Engineer: The target is a DoxX family protein from an unclassified Rothia.

Target sequence: MILSQLASRTALASIFLLGGKSQVENAEYIGGAVSSVAKKYNLLVEGTQVAKLSGITMATLGTTLALGLAPRTSAVVLAGMLVPTTVIGHPFWSMEDGAEKTNHTISAIKNLSIIGGLLHLATKK

Starting nanobody: EVQLVESGGGVVQPGGSLRLSCVASRIDYYLFHMAWYRQTPGNQRDWLATIYGNGPTYYADSVKGRFTVSRDNAKNTVYLQMNSLRPEDTALYYCRDYLLGYWGQGTLVTVSS

Folding the sequences together gives this model.
Amino acid sequence: MILSQLASRTALASIFLLGGKSQVENAEYIGGAVSSVAKKYNLLVEGTQVAKLSGITMATLGTTLALGLAPRTSAVVLAGMLVPTTVIGHPFWSMEDGAEKTNHTISAIKNLSIIGGLLHLATKK
Amino acid sequence: EVQLVESGGGVVQPGGSLRLSCVASRIDYYLFHMAWYRQTPGNQRDWLATIYGNGPTYYADSVKGRFTVSRDNAKNTVYLQMNSLRPEDTALYYCRDYLLGYWGQGTLVTVSS
């Protein structure tokens, strides 16, 4: 059904619209984390600019996904972007057992579910 | 090479207060998701408090209401304000970076009359 497809794309897009806005607004903090991780692997990046550009990209591709403009490409790129977003935001593997680790593990699993939905959308005819 | 450096430990009487600080040894390393732990001899490190890069804070029940974690992003510094200290709070206190898993060397806090 066309209505169900619109609802699905809009639901999947929603977190990237909010996340993209938040990432632009917090680009200095997120960019600092990006630079620190990149430097560990001998990569020099402009962390603040990378965070701003990725935030704009998330918002743009969330919009194109919701509107059905190149939705397969949008879904694949957004799924790929969610991987580093999860690593930075929810590093549950470095946390001690307890409620905090559990909450971040659940959040990472929710992000994995979103990736699954995006990849299903990207591969379905 | 990055090391986390804690400071502000010392000797204090029961009921007293201390503020611990945590900084990175390099100015190009950004403190993002940070936590405080403590360790007594012969025991594992106990989690005390966490502060996330976007601001949310969480506390272990044993210190809730007495300890406050905070950050100053302009100084790239994370703090642990410890109030109403008790002799059982005597320990070596560590900060930890959750993103890359670094630990500090620790700063000693002794609560004794």
């Amino acid at each position: 059904m066309i209505l169900s497809q619109l609802a699905s794309r809009t639901a999947l897009a929603s977190i990237f619209l909010l996340g993209g806005k938040s990432q632009v607004e917090n680009a200095e903090y997120i960019g600092g984390a990006v630079s620190s991780v990149a430097k560990k692997y001998n990569l020099l990046v402009e962390g603040t600019q990378v965070a701003k550009l990725s935030g704009i990209t998330m918002a743009t591709l969330g919009t194109t996904l919701a509107l059905g403009l190149a939705p397969r490409t949008s879904a694949v790129v957004l799924a790929g972007m969610l991987v580093p977003t999860t690593v930075i935001g929810h590093p549950f593997w470095s946390m001690e057992d307890g409620a905090e680790k559990t909450n971040h593990t659940i959040s990472a699993i929710k992000n994995l579910s979103i990736i699954g939905g995006l990849l299903h959308l990207a591969t379905k005819k | 090479e990055v090391q986390l450096v804690e400071s502000g430990g010392g000797v204090v009487q029961p009921g007293g207060s201390l503020r611990l600080s945590c900084v990175a040894s390099r100015i190009d390393y950004y403190l993002f998701h940070m936590a405080w732990y403590r360790q007594t001899p012969g025991n594992q490190r106990d989690w005390l408090a966490t502060i996330y890069g976007n601001g949310p804070t969480y506390y272990a029940d044993s210190v809730k209401g007495r300890f406050t974690v905070s950050r100053d992003n302009a100084k790239n510094t994370v703090y642990l304000q410890m109030n109403s200290l008790r002799p059982e709070d005597t320990a070596l206190y560590y900060c930890r970076d959750y993103l890359l898993g670094y630990w500090g060397q620790g700063t000693l806090v002794t609560v004794s009359s």

All structures and binding effects here are computed, not measured.

The first step makes R96->V, Y98->M and L99->T in the binder's CDR3. What happens?

Analyst: R96 forms a salt bridge with target E96, and both R96 and Y98 hydrogen-bond to target S94. Y98 also rests against target S94 and M95, and L99 against target A33, V37 and I88. With the substitutions, predicted affinity decreases. The variant has no reliable pose, so the cause stays open.

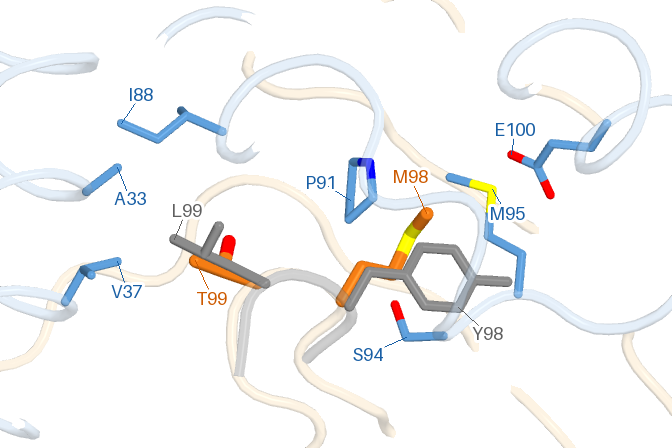
Y98->M and L99->T, overlaid on the earlier pose near target V37, I88 and S94, with old side chains gray, new ones orange and target residues blue. Dashes in these pictures mark polar contacts in a single prediction; only those that persist from model to model count as bonds in the text.

Engineer: What about Y52->D in CDR2?

Analyst: Y52 lies against target M95, E100 and H104, hydrogen-bonding to the latter two. The variant is predicted to bind better and becomes the baseline. Aspartate keeps a bond to H104, though it sits near the like-charged E100. The gain may come from a smaller side chain letting its neighbors settle: binder W47, G53 and Y58 make new contacts with target E96, Y29 and A99, respectively.

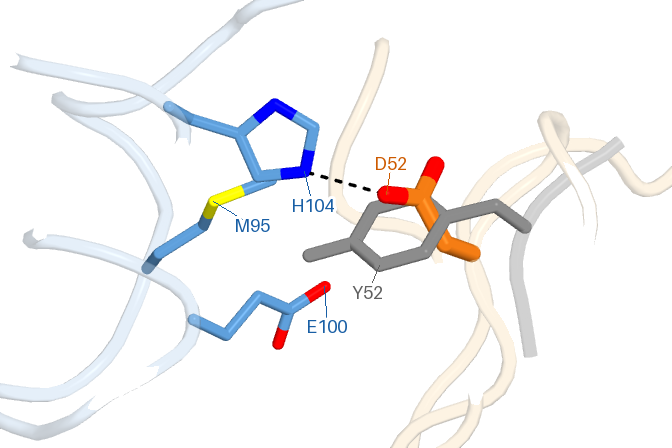
Y52->D beside target M95, E100 and H104.

Engineer: And H33->Y, P56->H and Y98->R, one in each CDR?

Analyst: H33 hydrogen-bonds to the target backbone at I88 and G89 and leans on P91. P56 has no stable contact, while Y98 meets target S94 and M95. Predicted binding is much weaker, with no dependable pose. Losing the histidine's bonds could matter, but that substitution is not isolated.

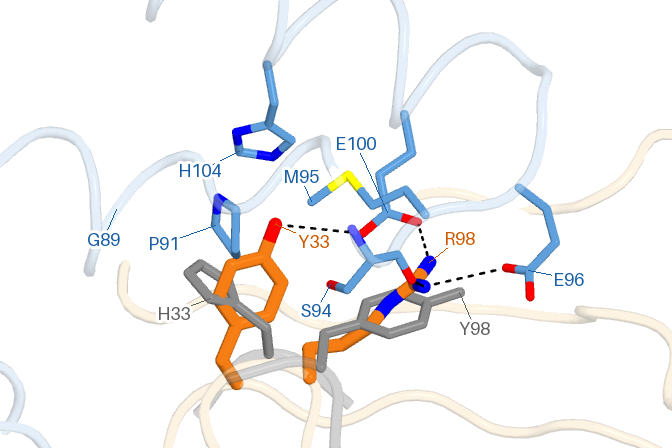
H33->Y and Y98->R near target G89, P91, S94 and M95.

Engineer: How does F32->I in CDR1 fare?

Analyst: F32 sits against target Y29 and A33. The substitution is expected to reduce affinity. Isoleucine reaches both, but binder G53 loses its backbone hydrogen bond to target Y29. A flat ring may position that tyrosine better than a branched chain does.

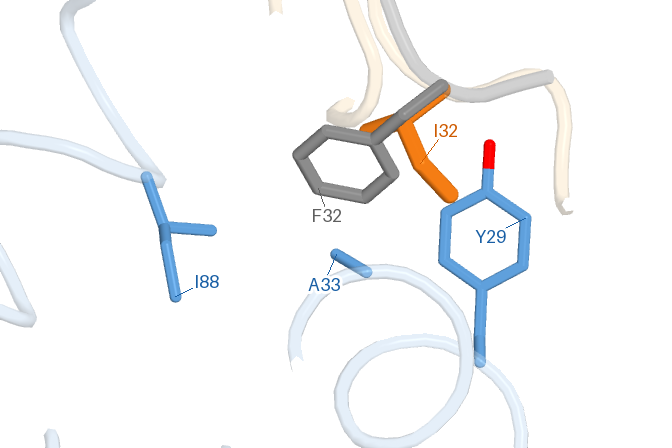
F32->I with target Y29, A33 and I88.

Engineer: What does L99->Y do in CDR3?

Analyst: L99 nestles against the target's hydrophobic V37 and I88. Predicted affinity decreases. No trustworthy pose emerges, so it is only an inference that a larger ring with a polar tip fits this patch poorly.

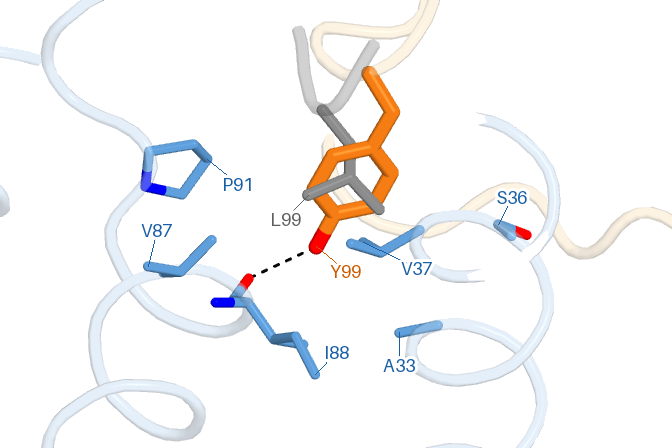
L99->Y near target V37, I88 and P91.

Engineer: Suppose the binder takes Y29->H, Y58->F and L99->A.

Analyst: In CDR1, binder Y29 touches target S36. In CDR2, Y58 lies on target A99 and E100 and hydrogen-bonds to N103, while L99 covers target V37 and I88. This variant is predicted to bind worse. H29 only grazes S36, F58 keeps just E100, and the new alanine meets target P91 instead. Contact thins at all three sites, and any could contribute.

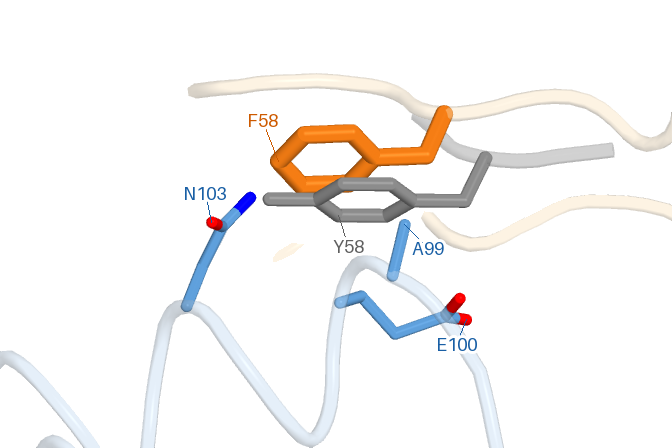
Y58->F beside target A99, E100 and N103.

Engineer: What if Y58->F comes with G53->V and L99->W?

Analyst: G53 in CDR2 bonds through its backbone to target Y29, and Y58 and L99 have the contacts just described. Predicted binding is weaker. Tryptophan spreads over target V37, Y41, I88 and P91 and bonds to the I88 backbone, while binder H33 loses its own bond there. V53 trades a hydrogen bond for packing, and F58 merely brushes target N103. The added packing apparently fails to repay the losses.

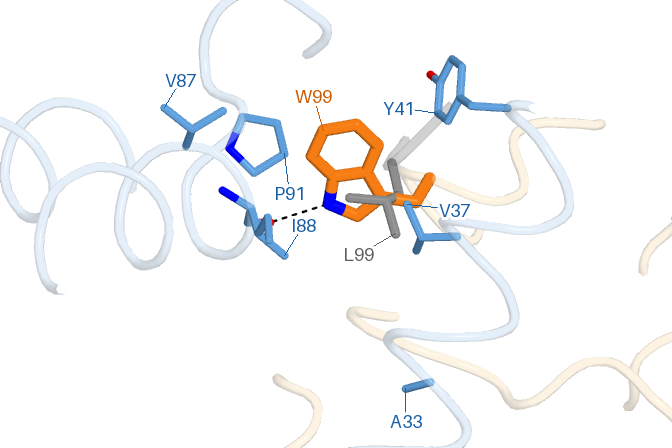
L99->W among target V37, Y41, I88 and P91.

Engineer: How about F32->K?

Analyst: The baseline's F32 contacts target Y29 and A33. Predicted affinity decreases sharply. The variant cannot be placed with confidence, but burying a charge against a ring and a methyl group is plausibly costly.

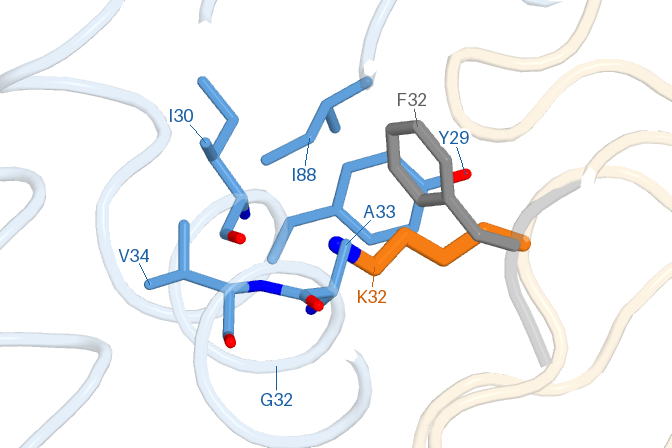
F32->K, overlaid on the earlier pose near target Y29, A33 and I88.

Engineer: And L99->S?

Analyst: Leucine again starts against target V37 and I88. The variant is predicted to bind far worse. Its pose is uncertain, though serine is probably too small and polar to cover those side chains.

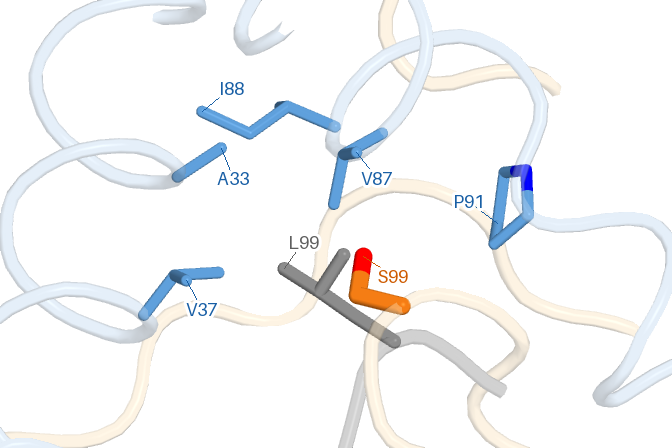
L99->S near target V37, I88 and P91.

Engineer: What follows from Y29->D on the binder?

Analyst: That tyrosine rests on target S36. Predicted affinity is about the same, so the baseline stays. D29 forms a salt bridge with target K39, while binder L100 shifts from target K40 toward S36. An exposed salt bridge may simply offset the packing given up.

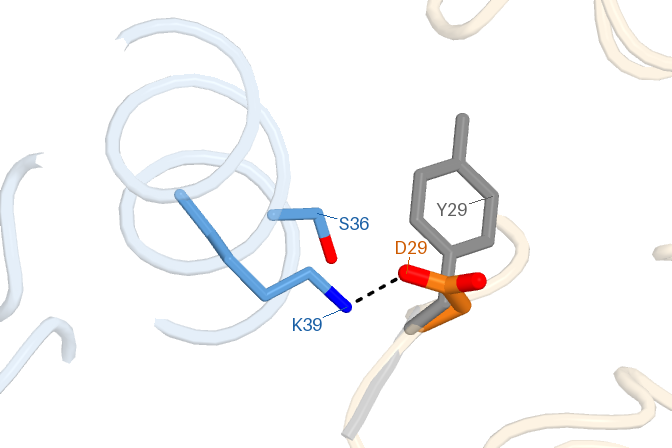
Binder Y29->D with target S36 and K39.

Engineer: The next step combines Y30->F, P56->H and Y98->L. What is the result?

Analyst: Y30 in CDR1 lies against target Y29 and G32, with a backbone bond to S36. P56 has no lasting contact, and Y98 meets target S94 and M95. Predicted affinity increases, and all three substitutions carry forward. F30 preserves the tyrosine's contacts, H56 finds no steady partner, and L98 keeps its packing and backbone bond to S94. Binder L99 gains target P91, and D52 settles against target H104, clear of E100. Less repulsion may help, but no single substitution can take the credit.

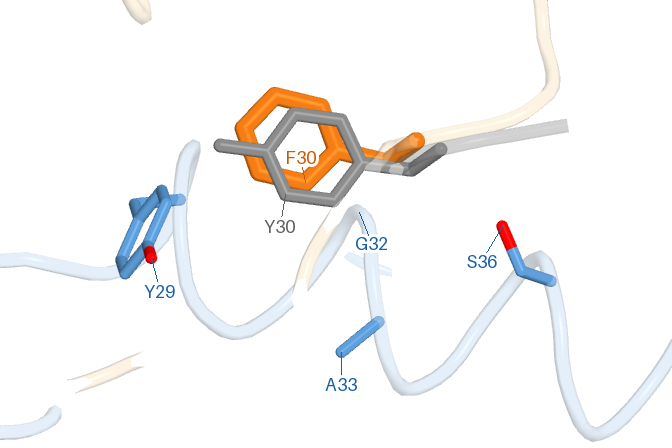
Y30->F beside target Y29, G32 and S36.

Engineer: From that baseline, what does Y58->D do?

Analyst: Y58 covers target A99 and E100 and bonds to N103. The change is expected to reduce affinity. D58 bonds to the target backbone at A99 and E100, but binder T50 loses its hold on E100, and D52 is close to that glutamate again. Crowded negative charge is a likely reason.

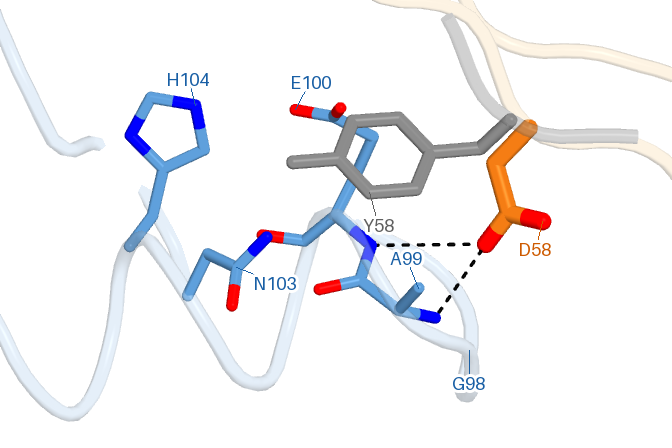
Y58->D near target G98, A99, E100 and N103.

Engineer: And F30->M?

Analyst: F30 touches target Y29 and G32 and bonds through its backbone to S36. With methionine, predicted binding is weaker. Those contacts all persist, so they do not explain the result. The one loss is elsewhere, in the bond from binder Y58 to target N103.

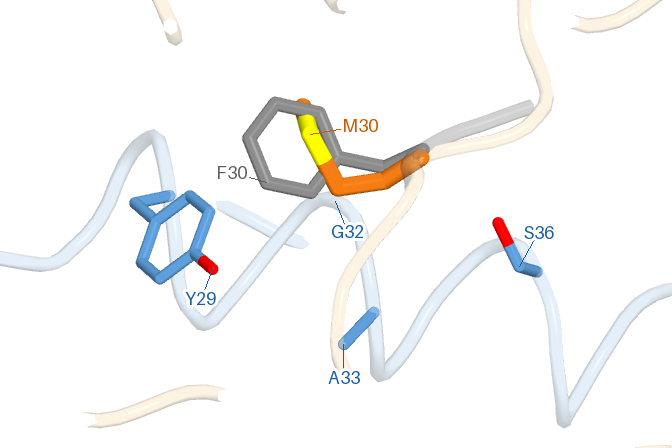
F30->M with target Y29, G32 and S36.

Engineer: What about D28->N, Y58->E and L100->Y?

Analyst: D28 in CDR1 forms a salt bridge with target K39, Y58 sits on target A99 and E100, and L100 in CDR3 lies along target S36, V37 and K40. Predicted affinity decreases greatly, and no reliable pose results. A lost charge pair, an acid beside E100 and extra bulk against the helix are all possible causes.

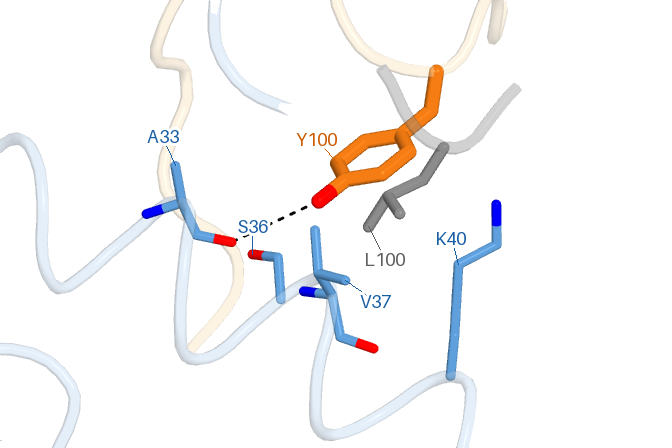
L100->Y near target S36, V37 and K40.

Engineer: How does the binder do with Y29->D, F32->Y and R96->H together?

Analyst: Binder Y29 touches target S36, F32 now meets target Y29, A33 and I88, and R96 only skims target S94. The combination is expected to enhance affinity and becomes the baseline. D29 pairs with target K39, Y32 keeps the ring's contacts, and H96 has no consistent partner. Y29->D alone makes little difference on an earlier baseline, so the gain may involve the other substitutions or their combination.

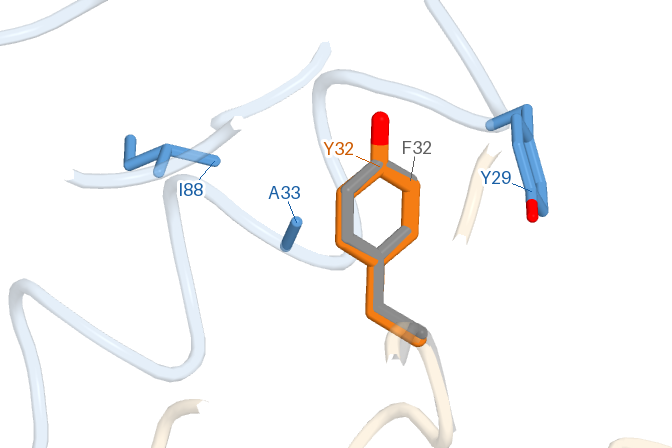
F32->Y beside target Y29, A33 and I88.

Engineer: What happens with G53->I?

Analyst: The glycine's backbone hydrogen-bonds to target Y29. The variant is predicted to bind much worse. Isoleucine presses against that tyrosine without the bond, binder Y32 loses contact with it, and D52 lets go of target H104. A bulky side chain seems to wedge this region apart.

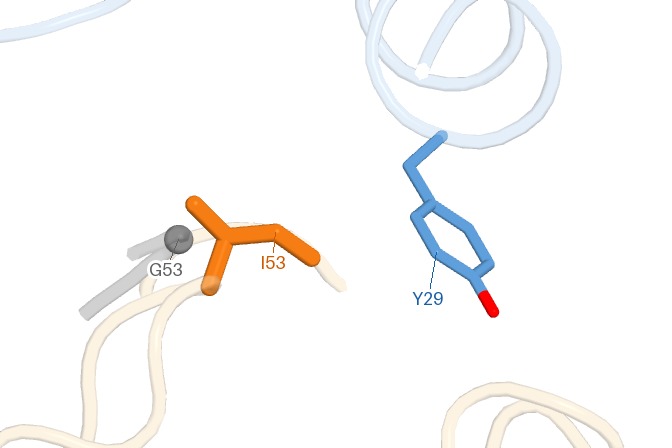
G53->I next to target Y29.

Engineer: And D29->E, Y58->F and L100->G?

Analyst: D29 pairs with target K39, and Y58 rests on target A99 and E100. L100 lies along target S36, V37 and K40, with a backbone bond to K40. Predicted binding is far weaker. E29 keeps the salt bridge and adds a bond to S36, and F58 keeps its packing, but G100 scarcely reaches K40. Binder D28, F30 and Y32 also lose contacts. Removing the leucine is a plausible cause, though this step does not isolate it.

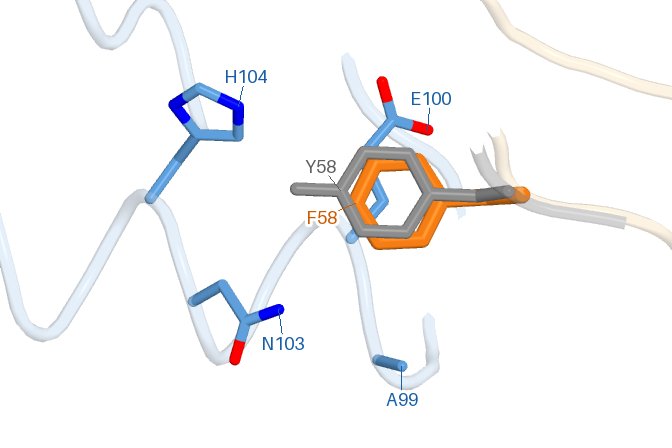
Y58->F with target A99, E100, N103 and H104.

Engineer: Which design comes out best overall?

Analyst: It is the one carrying Y29->D, Y30->F, F32->Y, Y52->D, P56->H, R96->H and Y98->L. Its predicted binding is far stronger than the starting nanobody's, with moderate confidence in the modelled interface.

Final sequence: EVQLVESGGGVVQPGGSLRLSCVASRIDDFLYHMAWYRQTPGNQRDWLATIDGNGHTYYADSVKGRFTVSRDNAKNTVYLQMNSLRPEDTALYYCHDLLLGYWGQGTLVTVSS

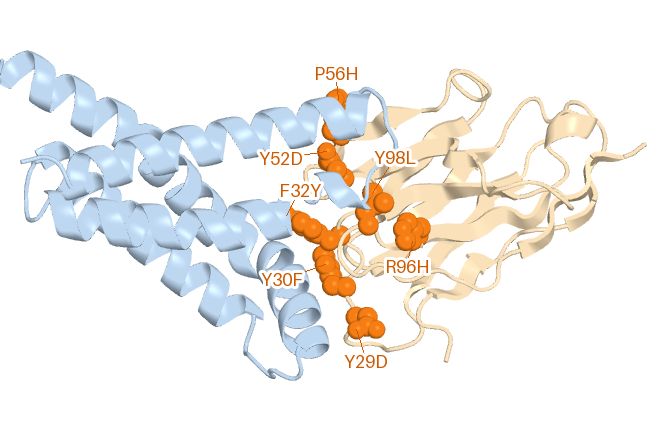
The whole final complex, with the target pale blue, the binder pale orange and side chains that differ from the start as orange spheres.

Engineer: So what does this target want from a binder?

Analyst: The predictions favor aromatic rings at binder positions 30 and 32, against target Y29, G32 and A33, and leucines at 99 and 100, over target V37, I88 and K40. Position 99 appears to need a medium-sized hydrophobic side chain, since tyrosine and serine each lower predicted affinity. The case for L100 rests on its contacts and on combined substitutions.

In CDR2, they favor aspartate over tyrosine at 52, bonding to target H104, along with glycine at 53 beside target Y29 and tyrosine at 58 over target A99 and E100. The best model also pairs acids at binder 28 and 29 with target K39 and bonds H33 to the target backbone at I88 and G89, though no step isolates a benefit from these.

The predictions argue against charge or branching at binder position 32, methionine at 30, bulk at 53, a small polar residue at 99, and an acid at 58 next to target E100.